Variants of a helical minibinder against ribosomal protein bL21

The target is bL21, a protein of the large subunit of the bacterial ribosome. Its site is a patch of largely hydrophobic strands, bordered by an arginine and by loops that offer backbone groups for hydrogen bonding. All structures and outcomes described here are model predictions, not experimental results.

Target sequence: MFAVIKTGGKQYRVATNDVITVEKLEAAAGESVTFPVLLLSGETTLVGAPLVEGASVTAEVVEQTRGEKVIAFKKRRRQNSRRKRGHRQDLTVVRITEIATA

Starting binder, 80 residues: SLAAERAELQETIRNLIGLLRRINAELAALYRIATPGNHPVNRRIRALEIQRAWIRRFKHTFRQWLADARAEMAEEARHQ

Predicted starting complex, target first:
């Protein structure tokens, strides 16, 4: 059984015990979070319009982390090279603990 | 495993195709009796059309994920 969840403007296919990295969530490591479900595949397939009512995915926050620093210096004039620091995207690593159905 | 993921994706795609067939059959019947004043029928049509659009999007997404899973399995086999 798996679900498609939506978080941070992105969709993830998840099963219980999967570890995924998502856009930052405001939760501490060890805390539980829930995600809305767009599709649930189990004994039957349920598709929301857009959300599957009564379904939820619970995950435990593993850590708060940051993605790679992204700096684009391709073929441009050297000006203001220190104007901006590269911006790392804050990310949250979670482990899927439960996929609940209505 | 990648093989189990592939199998789940294939089964889900098959189920989405079945759902599309059922929704299209119901829409065809509702379109035959729809009139501007038949609000319950018109609401059902709109709900089904919205759900059909989402199922079509998921069918496309899952086919992309299935292609990705197949490519990963082929790559792993080449490095065995």
């Amino acid at each position: 059984m798996f679900a498609v969840i939506k978080t941070g403007g992105k969709q993830y296919r998840v099963a219980t015990n999967d570890v995924i990295t998502v856009e930052k969530l405001e939760a501490a490591a060890g805390e539980s979070v829930t995600f809305p479900v767009l599709l649930l595949s189990g004994e039957t397939t349920l598709v929301g319009a857009p959300l599957v009512e009564g379904a939820s995915v619970t995950a435990e926050v593993v850590e708060q982390t940051r993605g790679e620093k992204v700096i684009a210096f391709k073929k441009r004039r050297r000006q203001n090279s220190r104007r901006k620091r590269g911006h790392r995207q804050d990310l949250t690593v979670v482990r899927i603990t439960e996929i609940a159905t209505a | 495993s990648l093989a189990a993921e592939r199998a789940e994706l294939q089964e889900t795609i098959r189920n989405l195709i079945g759902l599309l067939r059922r929704i299209n059959a119901e829409l065809a019947a509702l379109y035959r009796i729809a009139t501007p004043g038949n609000h319950p029928v018109n609401r059902r049509i709109r709900a089904l059309e919205i759900q059909r659009a989402w199922i079509r999007r998921f069918k496309h997404t899952f086919r992309q994920w299935l292609a990705d899973a197949r490519a990963e399995m082929a790559e792993e086999a080449r490095h065995q």

Binder helix 1 runs past target F2, R13, S41 and T45. Helix 2 covers target F2, V4, L38, L39 and V47 and extends to R13 and P50. Each round is compared with the reference, the best design up to that point.

Round 1 makes the substitution T12K in helix 1, where the threonine rests against target F2 and hydrogen-bonds to S41. Predicted binding is greatly reduced. The variant cannot be placed reliably on the target, perhaps because a long, charged lysine does not fit where a small hydroxyl-bearing side chain sat.

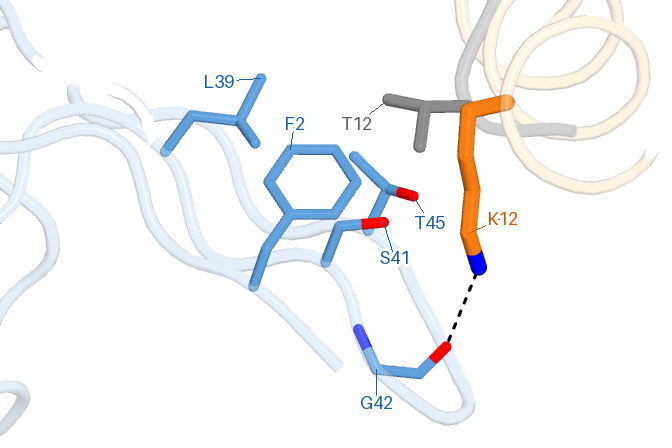
Binder T12K, with the old side chain in gray, the new one in orange, and target F2, L39, S41, G42 and T45 in blue. Each close-up shows one of several predicted models, with close polar atoms joined by dashes; a bond that most other predictions lack is treated as absent in the text.

Round 2 tries F58Y in helix 2, whose phenylalanine lies among target V4, L38, L39 and V47. The variant is a poorer predicted binder. Its binding geometry is uncertain, but burying a hydroxyl among these hydrocarbon side chains is a plausible cost.

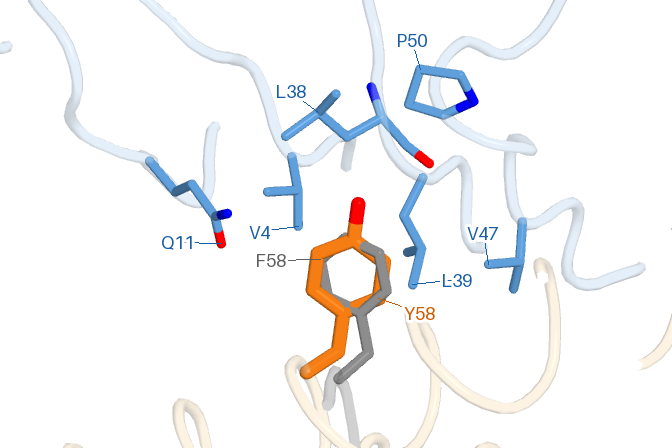
Binder F58Y with target V4, L38, L39 and V47.

In round 3, L9E replaces a helix 1 leucine that leans on target R13. Predicted binding is much weaker, and no dependable model of the complex emerges. Although glutamate could in principle pair with arginine, this position may need nonpolar contact with the arginine's carbon chain.

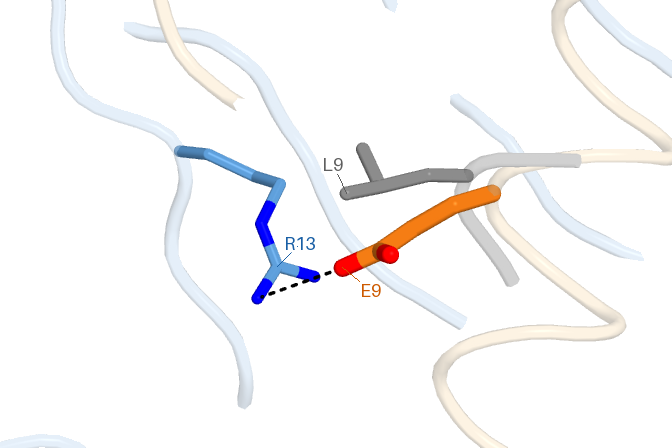
Binder L9E beside target R13.

Round 4 introduces E11R at a helix 1 position with no consistent target contact. Predicted binding is improved, and the variant becomes the reference. R11 hydrogen-bonds to the backbone of target G42, while binder E8 trades its salt bridge with target R13 for a bond to the M1 backbone. The gain could come from these bonds or from removing a negative charge near target E43.

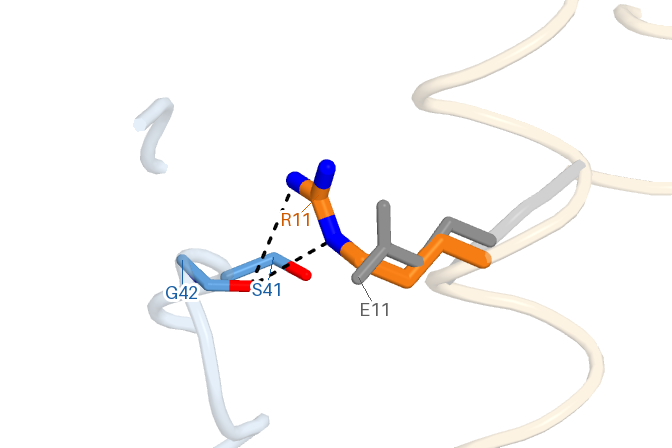
Binder E11R with target S41 and G42.

Round 5 tests W65D in helix 2, where the tryptophan lies against target R13. This is a much better predicted binder, and D65 is carried forward. The aspartate forms a salt bridge with R13, binder F62 now touches that arginine too, and binder W54 reaches target Q11. Charge pairing appears to suit this edge of the site better than aromatic bulk.

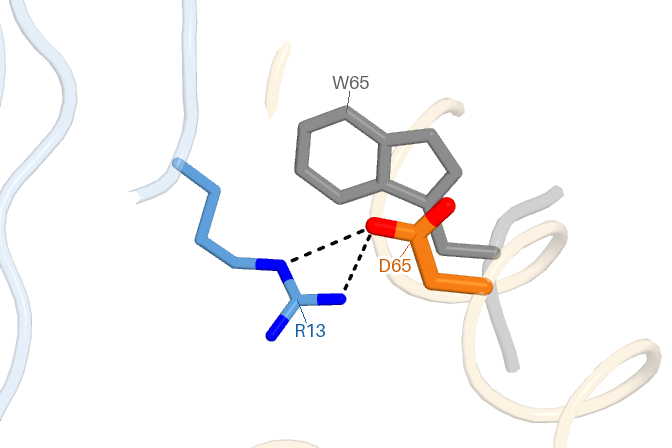
Binder W65D beside target R13.

Round 6 combines A47E, Q51R and W54A in helix 2. Binder A47 grazes target A49, Q51 touches A49 and bonds to the target V47 backbone, and W54 contacts target Q11, L38 and P50. Predicted binding is stronger, so all three enter the reference. R51 keeps the glutamine's contacts and adds packing against V47, while E47 and A54 only brush the target. The longer side chain at 51 may contribute, but no substitution can be credited separately.

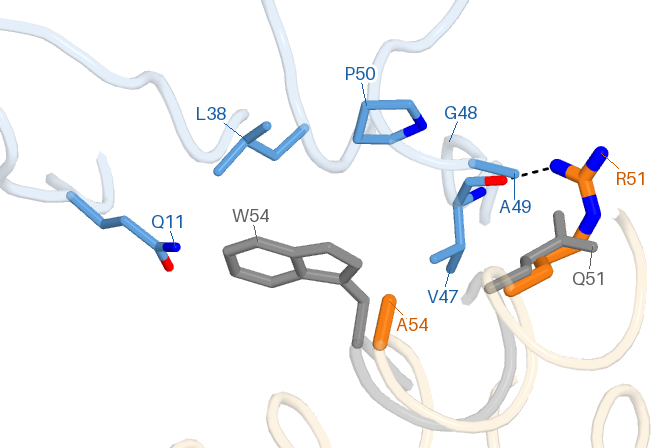
Binder Q51R and W54A with target Q11, L38, V47, G48, A49 and P50.

Round 7 makes F58M, changing the ring seated among target V4, L38, L39 and V47. The substitution is expected to hurt badly. Methionine retains only L39 from that group, and contacts shift along helix 1. A thin, flexible chain probably cannot cover the patch as a phenyl ring does.

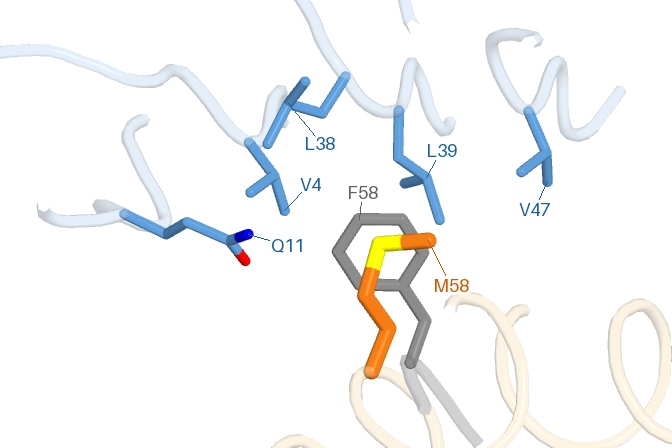
Binder F58M with target V4, L38, L39 and V47.

In round 8, I55L alters a helix 2 residue resting on target V47. Predicted binding is reduced. Leucine still meets V47, but binder L19, I50 and R51 lose their packing against target T45, A49 and V47, respectively. Isoleucine's particular shape may help seat the surrounding residues.

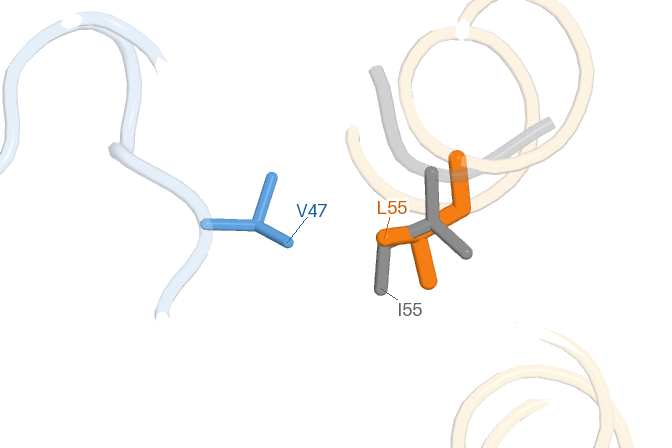
Binder I55L beside target V47.

Round 9 brings together T12I, N15D and F58I. Binder T12 engages target F2 and S41, N15 hydrogen-bonds to target T45 and the E43 backbone, and F58 covers the hydrophobic strands. The result is a far poorer predicted binder with no reliable placement. Losing the hydroxyl, adding an acid near E43 and removing the ring could each be responsible.

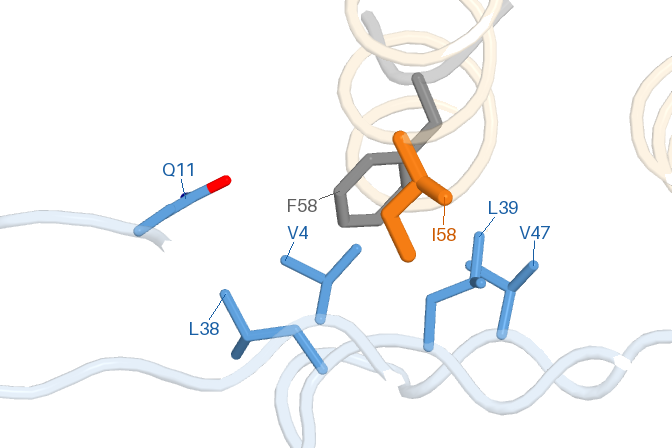
Binder F58I, with the variant laid onto the reference's pose, among target V4, L38, L39 and V47.

Round 10 applies N15V, L19H and R51Q. In the reference, N15 bonds to target E43 and T45, L19 in helix 1 touches T45, and R51 engages target V47 and A49. Predicted binding is greatly reduced. V15 touches T45 without hydrogen bonding, H19 only skims V47, and Q51 keeps just a faint contact with A49. Lost hydrogen bonds may explain the drop, though the three effects cannot be separated.

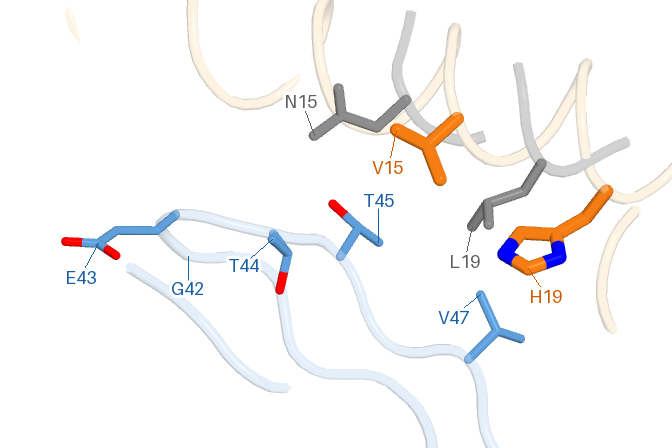
Binder N15V and L19H with target E43, T44, T45 and V47.

Round 11 uses N15Q to lengthen the amide that bonds to target E43 and T45. Predicted binding is essentially unchanged, and N15 stays. Glutamine preserves those bonds, adds a bond to the T45 backbone and touches target T44, while binder T12 and L19 lose some packing. Either amide seems able to serve this loop.

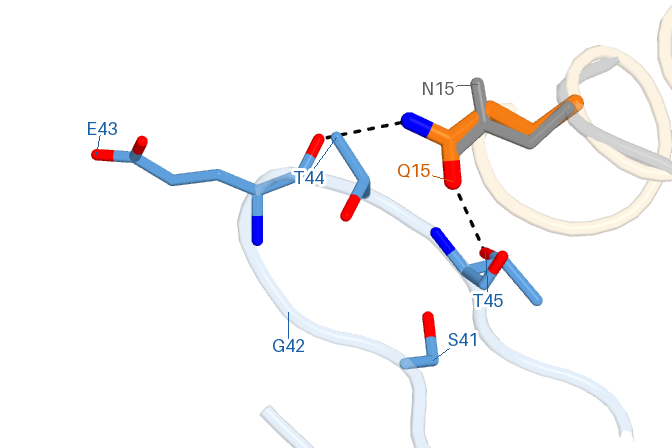
Binder N15Q with target S41 through T45.

In round 12, R11S replaces the arginine bonded to the backbone of target G42. Predicted binding is about the same, and the reference keeps R11. Serine makes no lasting contact, and binder N15 loses its bond to target E43. The G42 bond thus looks dispensable, suggesting that round 4 owed more to removing glutamate than to adding arginine.

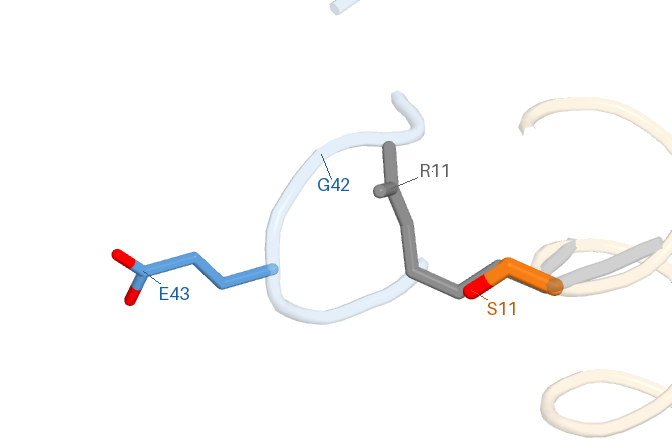
Binder R11S with target G42 and E43.

Round 13 combines E5W and E8L in helix 1 with I50F in helix 2. E5 forms a salt bridge with target R13, E8 bonds to the target M1 backbone and touches F2, and I50 meets target A49. Together the substitutions are expected to hurt. W5 lies against target F2 and R13, L8 against M1, F2 and G42, and F50 against A49 and P50. The added nonpolar contact apparently fails to repay the lost polar interactions, although no single substitution can be blamed.

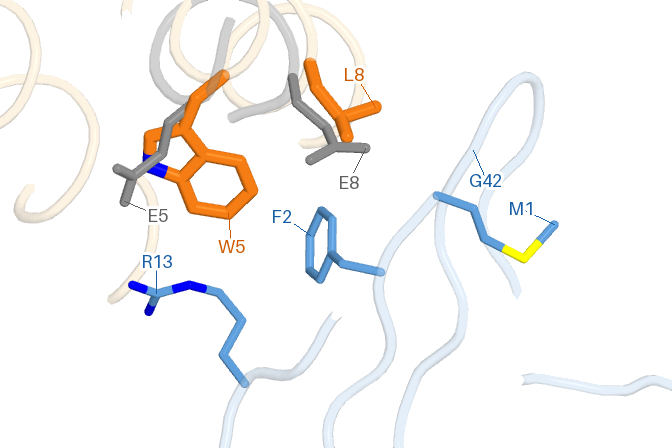
Binder E5W and E8L with target M1, F2, R13 and G42.

Round 14 makes L9V, L19F and I55V, at residues touching target R13, T45 and V47, respectively. Predicted binding is weaker. Each keeps its partner and F19 also reaches V47, but binder N15 loses its bond to target E43, and I50 and R51 lose packing as in round 8. Side-chain shape probably matters at one or more of these positions.

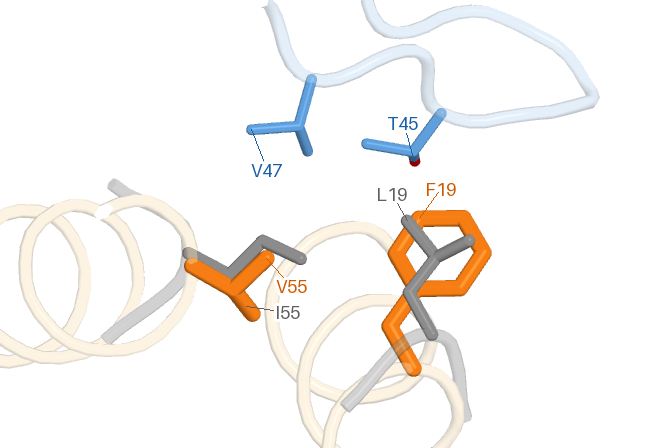
Binder L19F and I55V with target T45 and V47.

Round 15 tries F62W in helix 2, where the ring contacts target F2, V4, R13 and L39. Predicted binding is comparable, so F62 remains. Tryptophan keeps the same partners, while binder E5 loses its salt bridge and F58 parts from target L38 and V47. The larger ring seems to be accommodated without net benefit.

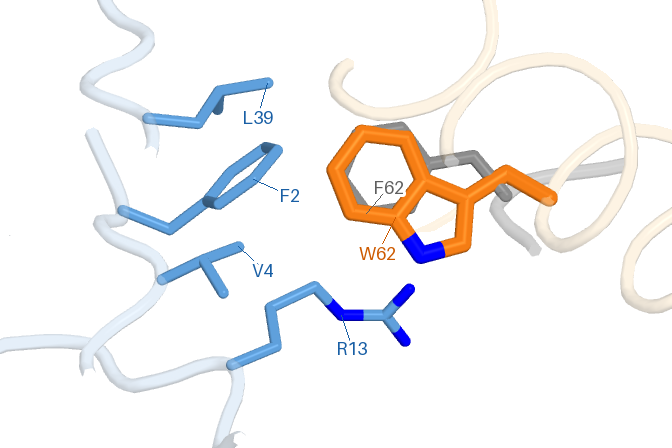
Binder F62W with target F2, V4, R13 and L39.

Round 16 tests A54S, at an alanine in glancing contact with target V47 and G48. Predicted binding is effectively unchanged, and A54 is retained. Serine sits just as loosely, so its hydroxyl probably has little to engage.

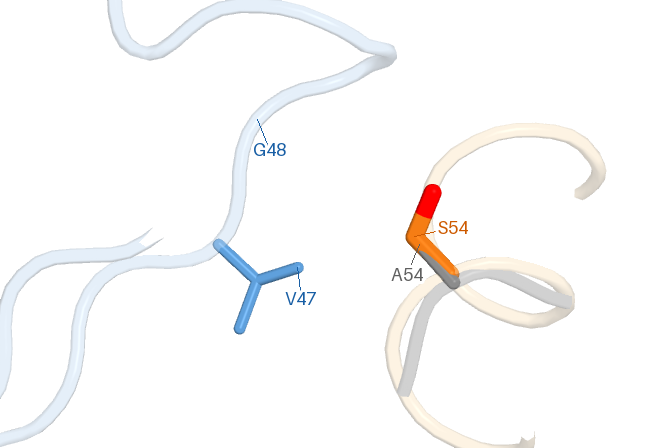
Binder A54S with target V47 and G48.

The best design overall is the reference from round 6, carrying E11R, A47E, Q51R, W54A and W65D. It is a much better predicted binder than the starting design, and its interface is modelled with confidence.

Final binder: SLAAERAELQRTIRNLIGLLRRINAELAALYRIATPGNHPVNRRIRELEIRRAAIRRFKHTFRQDLADARAEMAEEARHQ

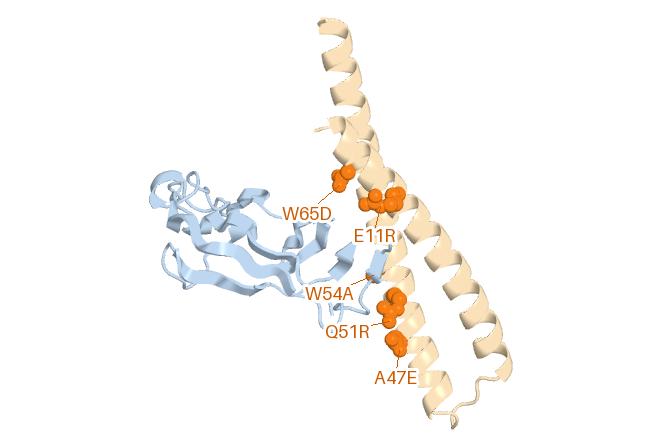
The whole final complex, with the target in pale blue, the binder in pale orange and side chains that differ from the start as orange spheres.

The predictions favor a hydrophobic center on binder helix 2: phenylalanine at 58 over target V4, L38, L39 and V47, isoleucine at 55 against V47, and phenylalanine or tryptophan at 62. Around target R13 they favor aspartate at binder 65 but leucine at 9. Along helix 1 they favor threonine at 12 for target S41, an amide at 15 for E43 and T45, and arginine or serine over glutamate at 11. On the less direct evidence of combined substitutions, they also support keeping binder E5, E8, L19 and R51, while a small residue suffices at 54.

The predictions argue against tyrosine or methionine at 58, leucine at 55, lysine at 12, glutamate at 9, and wholesale replacement of the binder's polar contacts with hydrophobic side chains.